# Mutations in an antibody Fv modelled against ribosome-binding factor A

The target was ribosome-binding factor A from a Clostridiales bacterium.

Target sequence: MSERILRVNSEIQKAISYIIANEIKNPLIKGLITVTKVDTTADLDQCKVYLSIFEEDTKDEVFNQIKHSAGFIRRELARAVDLRKVPFLTFYLDESFAYGSKIDETINKINEDRNN

Starting Fv (VH and VL, each numbered sequentially): VH: EVQLQESGPSLVKPSQTLSLTCSVTGDSITNDAWSWIRKFPGNKLEYMGYIDYDGNTYYHPSLKSRISITRDTSKNQHYLQLSSVTTEDTATYYCANFSGRYWGEGTLVTVSA VL: DIVLTQSPATLSVTPGDSVSLSCRASQSISNRLHWYQQKSHESPRLLIKYASTLLSGIPSRFSGSGSGTDFTLSINSVETEDFGMYFCQQTKDEPDTFGGGTKLEIK

Structure prediction before any mutation:
Amino acid sequence: MSERILRVNSEIQKAISYIIANEIKNPLIKGLITVTKVDTTADLDQCKVYLSIFEEDTKDEVFNQIKHSAGFIRRELARAVDLRKVPFLTFYLDESFAYGSKIDETINKINEDRNN
Amino acid sequence: EVQLQESGPSLVKPSQTLSLTCSVTGDSITNDAWSWIRKFPGNKLEYMGYIDYDGNTYYHPSLKSRISITRDTSKNQHYLQLSSVTTEDTATYYCANFSGRYWGEGTLVTVSA
Amino acid sequence: DIVLTQSPATLSVTPGDSVSLSCRASQSISNRLHWYQQKSHESPRLLIKYASTLLSGIPSRFSGSGSGTDFTLSINSVETEDFGMYFCQQTKDEPDTFGGGTKLEIK
């Protein structure tokens, strides 16, 4: 991955994180939402945005509402970043957070067994 | 290089509809959202509205009953229509992209009997 | 609507002077304040976005600062090509609004 695309991804990730946390006015989009990574094509045509949504009870609805806000997010991104072209955004759930939590639970259980 | 150029009549009579065209070269208009801004005598700027990537529009509330922003992606143009004009609509009209990075040269429109 | 008040209305200086232009918002707009320059017979030119981010190609003698309600555009050592109008714009709440402008003119 080129240094240019690494910088582009970093700028886009920061901008989208800010937009979701502070600029979206949809009241259904609430709770802890993290942009865990973005993956932008070299021609700036496409950008995959990976989201972690903490609240399991509302995760699917919040994700759905974020997808419906894609046009707003892309417009705000166009203002926030200095790119020749603002990529089309596609959103994905990042399940690696849940996997990491399962690993932590397993480690804690192993440590408890050793102490006992 | 993205370039914008406004075109349309320079003189419009009161009660008529002002119609302006913004022609875009150097990029497809589907790759951005597009705004209209006007500058009144006395240097007051007013943000009139925009059309976004999906063709959805936003209009300034004071203009909402009179304004229409549309686009034709095959001609790579977007358009402003402002109906029922009065002398208070005399201004220089600019098209710009949403972020304000690219602006047209502006076109003076005078509303006079 | 959020009102942006720019001061002074006119600033007369000699090339080489350093100046500061003020923009005050009627309510907090966080950092959603942008600065434009407009010279005679030209279109507005975006200089600074988000209060302090200088656009590519803009001379480094321009800088911006502030957040909330009080914002400043600074020009270190004004050059002859810098004379003209300067406008601030807010994009926190619709409708987007502009300040009344500051005219930077030669003394």

All structures and effects on binding described here were computed, and none was measured.

## VH S99D

VH S99D, in CDR-H3, ranked far lower than the starting design, which remained the incumbent (the best design so far). The serine had rested against R79 in a target helix, whereas the aspartate variant could not be placed on the target with confidence. A carboxylate might seem a natural partner for arginine, but this site may lack room for it or bury its charge poorly. Without a reliable structure, the cause remained uncertain.

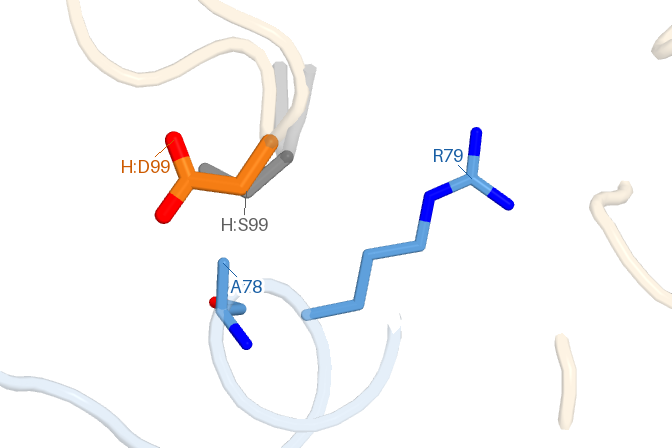
VH S99D near target A78 and R79, with the old side chain in gray, the new one in orange and target residues in blue. Throughout, dashed lines are the polar contacts of just the one model drawn; the text follows the consensus of the predictions, so the two can differ.

## VH N31Y

The CDR-H1 mutation VH N31Y ranked about level with the incumbent and was not kept. The asparagine had only grazed target R74 and K85, while the tyrosine lay against K85 in a target loop. An aromatic ring can cover the aliphatic stretch of a lysine, but this closer contact brought no clear predicted advantage.

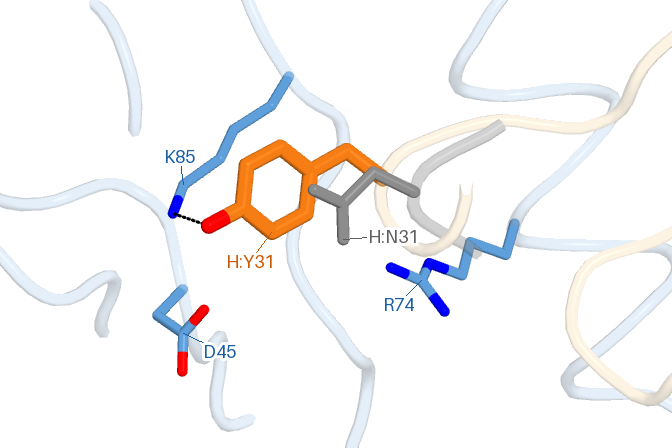
VH N31Y with target D45, R74 and K85.

## VH Y102H

VH Y102H was computed to be favorable, and this variant became the incumbent. Neither tyrosine nor histidine at this CDR-H3 position made a persistent contact with the target, so the contacts did not explain the gain. An indirect effect on the shape of the loop was one possibility.

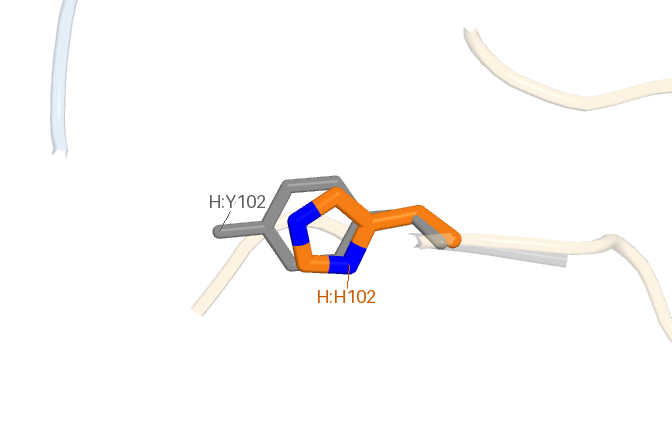
VH Y102H, with no target residue close enough to be drawn.

## VL T91S

Replacing threonine with serine in CDR-L3, VL T91S, gave a variant that ranked lower and was discarded. The threonine had packed against target R79, which the serine scarcely reached. Serine keeps the hydroxyl but lacks the methyl group, suggesting that this small amount of bulk helped to seat the arginine. VL D96 gained a salt bridge to target R79, which did not offset the loss.

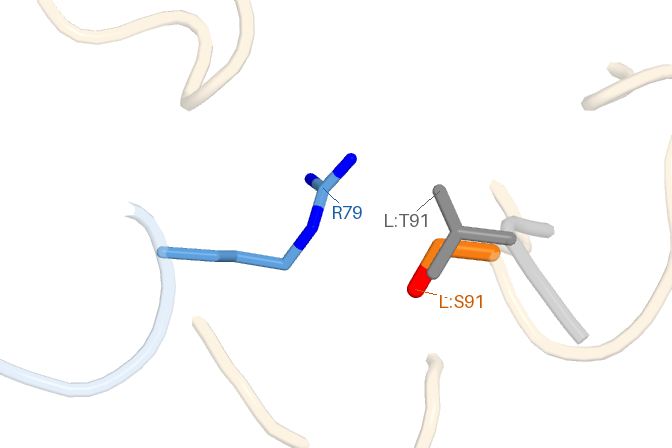
VL T91S beside target R79.

## VH Y53Q

VH Y53Q, in CDR-H2, was computed to be unfavorable, leaving the incumbent unchanged. The tyrosine had lain against both R74 and R75 of the target helix, whereas glutamine kept only the contact with R74. A flexible amide probably covered these long side chains less well than a flat ring did. Elsewhere, VL N31 gained a hydrogen bond to target Y18.

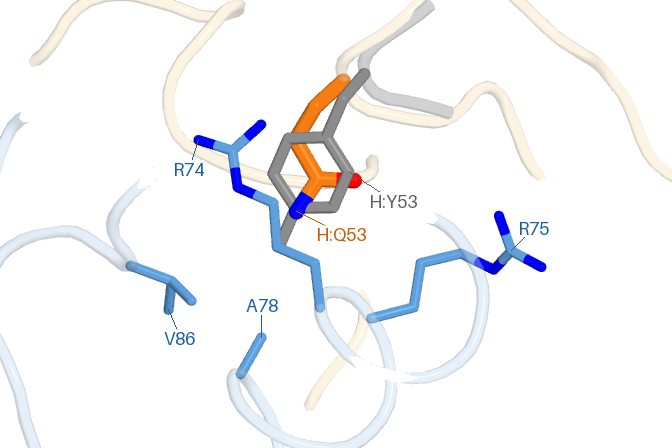
VH Y53Q among target R74, R75, A78 and V86.

## VH Y53F

The VH Y53F variant ranked higher and became the incumbent, now carrying VH Y53F/Y102H. Phenylalanine preserved the packing against target R74 and R75 and also reached V86 in a target loop. Together with the glutamine result, this suggested that the ring was the useful part of the tyrosine, and that a fully nonpolar side chain better suited the neighboring valine. The surrounding contacts shifted too: VL D96 gained a salt bridge to target R79, and VH A33 lost contact with target R75.

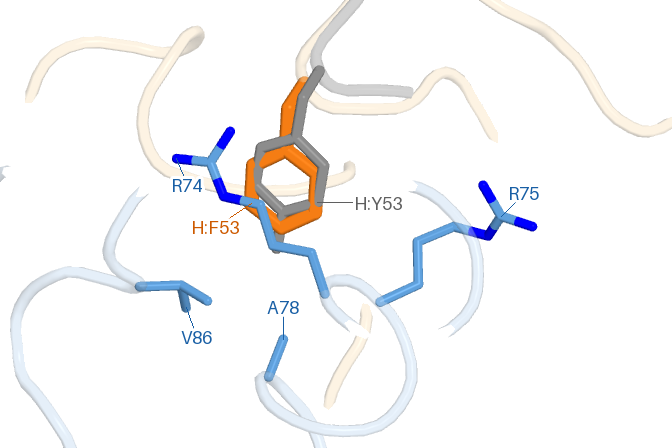
VH Y53F among target R74, R75, A78 and V86.

## VL Y50E

In CDR-L2, VL Y50E was computed to be strongly unfavorable and was rejected. The tyrosine had covered target R79 and A80, but glutamate made only a marginal contact with A80. No salt bridge to target R79 replaced the lost packing. This part of the helix appeared to need a broad surface against it more than an opposite charge.

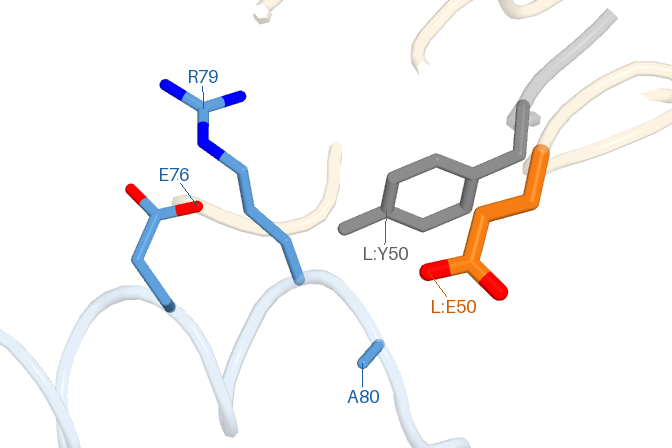
VL Y50E with target E76, R79 and A80.

## VL Y50N

VL Y50N also ranked far below the incumbent, which was retained. Asparagine only brushed target R79 and A80, where the tyrosine had packed closely. VL K49 shifted its hydrogen bond from the backbone of target A80 to that of V81 and lost a salt bridge to target D82, while VL K92 gained one to target E23. Because a neutral and an acidic replacement both fared badly, loss of the aromatic ring was the likeliest shared cause.

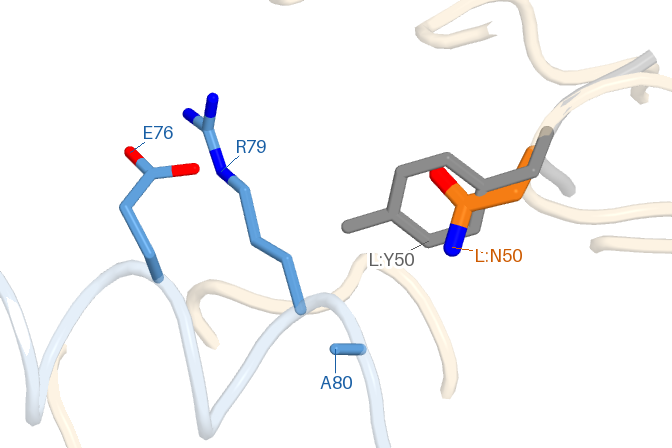
VL Y50N with target E76, R79 and A80.

## VL R32K

The conservative CDR-L1 mutation VL R32K ranked lower and was not adopted. Lysine kept the salt bridges to target E23 and E76 and no longer brought a positive charge close to target R79, but it lost the arginine's packing against E23. VH F98 meanwhile gained a backbone hydrogen bond to target R79. The result suggested that the broad guanidinium group offered these helical glutamates a fit that charge alone could not supply.

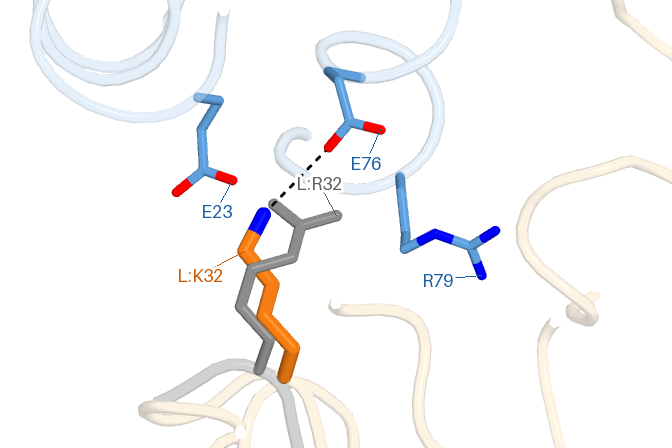
VL R32K with target E23, E76 and R79.

## VL D96E

VL D96E, in CDR-L3, was computed to be roughly neutral, so the aspartate stayed. Both acidic residues formed a salt bridge with target R79. The flexible side chains apparently absorbed the extra methylene group without benefit or penalty.

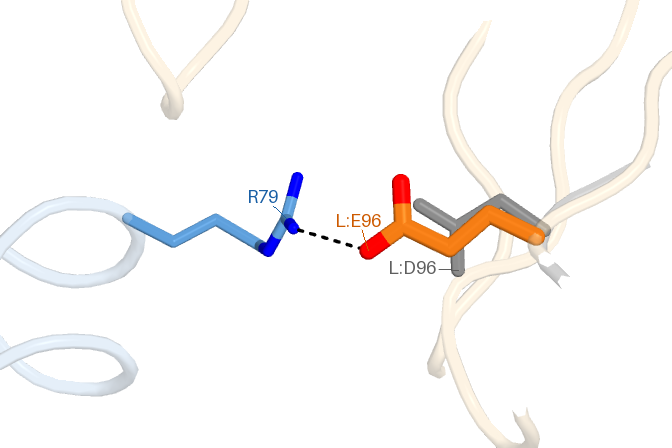
VL D96E beside target R79.

## VH N31I

With VH N31I, the ranking was essentially unchanged, and the mutation was not carried forward. In this incumbent the asparagine already lay against target K85, and isoleucine did the same, while the salt bridge between VL D96 and target R79 disappeared. Making this CDR-H1 position more hydrophobic thus seemed insufficient in itself to improve the design.

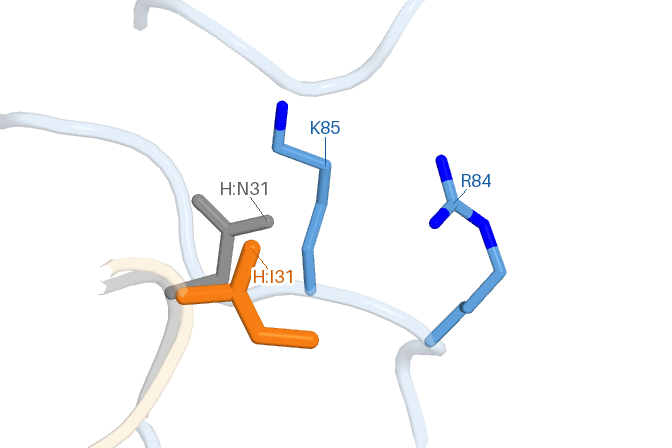
VH N31I near target R84 and K85.

## VL D93N

VL D93N ranked alongside the incumbent and did not replace it. The salt bridge from this CDR-L3 position to K25, in a target loop, became a hydrogen bond. Salt bridges from VL K49 to target D82 and from VL D96 to target R79 were also lost. These charge pairs therefore appeared to contribute little overall, and a neutral polar partner seemed adequate for the lysine.

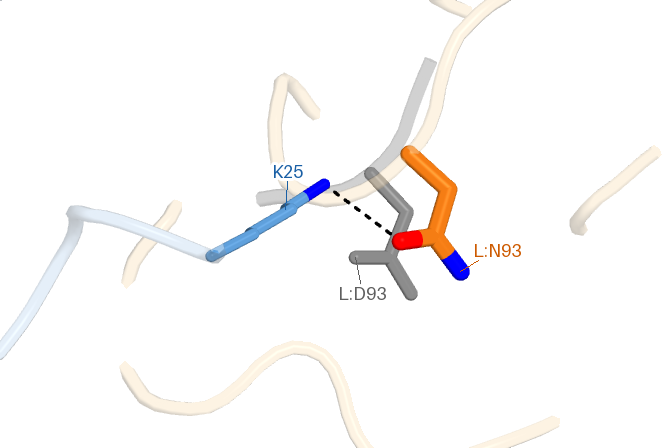
VL D93N beside target K25.

## VH Y50Q

A strongly unfavorable effect was computed for VH Y50Q in CDR-H2, and the incumbent stood. The tyrosine had both packed against target R75 and hydrogen-bonded to it. Glutamine kept some packing but lost the hydrogen bond, and a backbone hydrogen bond gained between VH F98 and target R79 did not compensate. The rigid ring probably held its hydroxyl at a position the shorter amide could not reach, although this variant did not separate the roles of ring and hydroxyl.

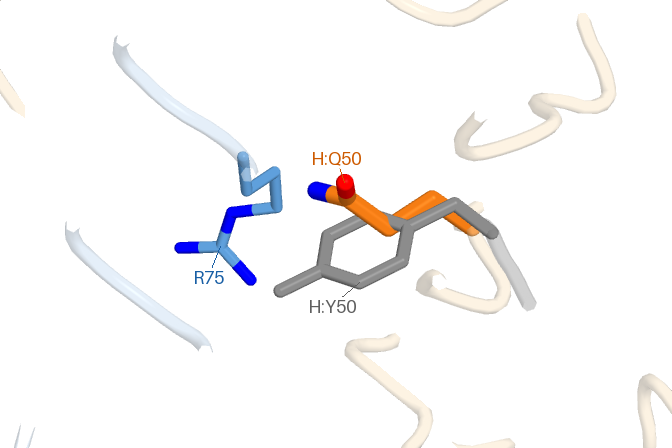
VH Y50Q beside target R75.

## VH S99N

VH S99N ranked lower than the incumbent and was dropped. In this background the serine touched target A78 and R79 only lightly, whereas asparagine hydrogen-bonded to the backbone of A78 and packed against R79. The added contacts did not account for the poorer outcome. Since the similarly sized aspartate had also been unfavorable, a larger polar group may have crowded CDR-H3 against the helix or been costly to strip of water.

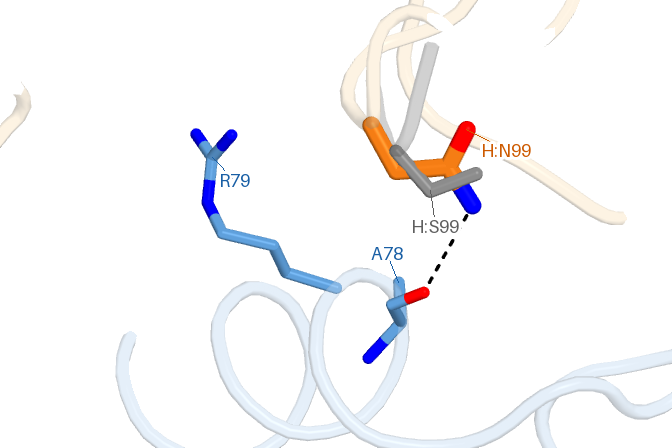
VH S99N near target A78 and R79.

## VH D27E

The computed effect of VH D27E, in CDR-H1, was about neutral, and the incumbent was kept. The aspartate had made a glancing contact with target R84, while the longer glutamate rested against target K85. It formed no salt bridge with either basic loop residue, which may explain why its extra reach made little difference.

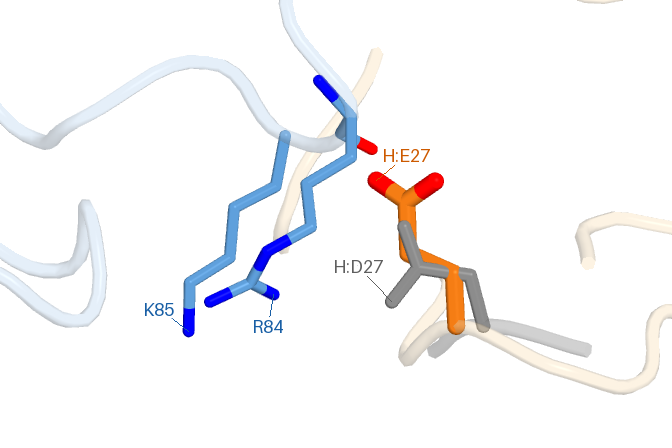
VH D27E near target R84 and K85.

## VH N31Y

Introduced into the VH Y53F/Y102H incumbent, VH N31Y was computed to be favorable and was adopted. The tyrosine packed against target K85, as the asparagine had, and its backbone now formed a hydrogen bond with the backbone of target V86. VH D27 also gained packing against target R84, and VH S99 against target R79.

The same mutation had been neutral in the starting design, so its value appeared to depend on the background. Because the new hydrogen bond involved main-chain atoms, the ring may have helped by settling CDR-H1 against the target loop. VH F53, which also contacted target V86, was a plausible partner, but its influence was not separated from that of VH H102.

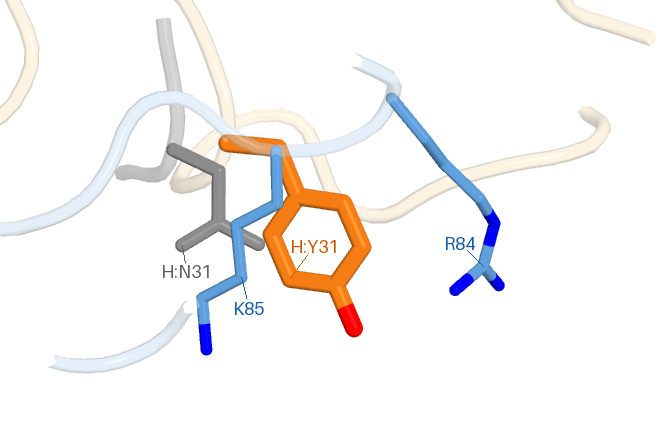
VH N31Y near target R84 and K85.

## The resulting design

The best design overall carried VH N31Y/Y53F/Y102H and an unchanged VL. It ranked far higher than the starting design, and its interface was predicted with confidence.

Final sequences: VH: EVQLQESGPSLVKPSQTLSLTCSVTGDSITYDAWSWIRKFPGNKLEYMGYIDFDGNTYYHPSLKSRISITRDTSKNQHYLQLSSVTTEDTATYYCANFSGRHWGEGTLVTVSA VL: DIVLTQSPATLSVTPGDSVSLSCRASQSISNRLHWYQQKSHESPRLLIKYASTLLSGIPSRFSGSGSGTDFTLSINSVETEDFGMYFCQQTKDEPDTFGGGTKLEIK

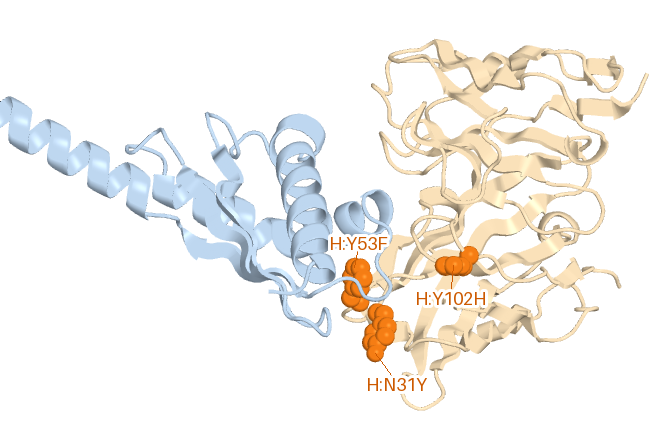
The whole final complex, with the target in pale blue, the binder in pale orange and side chains that differ from the start as orange spheres.

## What the predictions favor against this target

The predictions favored aromatic side chains against the target helix bearing R74, R75, R79 and A80. These were tyrosine at VH 50, packing and hydrogen-bonding with target R75; tyrosine at VL 50, covering target R79 and A80; and phenylalanine at VH 53, spanning target R74, R75 and V86. Threonine was preferred to serine at VL 91 beside target R79, and the small serine was preferred at VH 99. VH F98 also lay against target R75 and R79, and salt bridges joined VH D52 to target R75 and VH R101 to target D82, but these binder positions were not varied.

Beyond this core, target E23 and E76 were better served by arginine than by lysine at VL 32. Tyrosine at VH 31 suited the target loop at K85 and V86 once the other VH mutations were present, and histidine was favored at VH 102 for reasons the contacts did not reveal. Conservative mutations of the acidic VH D27, VL D93 and VL D96 made little difference.

The predictions argued against exchanging the interface rings for amides or acids, trimming VL T91, or enlarging VH S99 to aspartate or asparagine. Although this face of the target is rich in arginine, both attempts to add an acid near R79 ranked far lower, and the models favored close packing around those arginines over additional negative charge.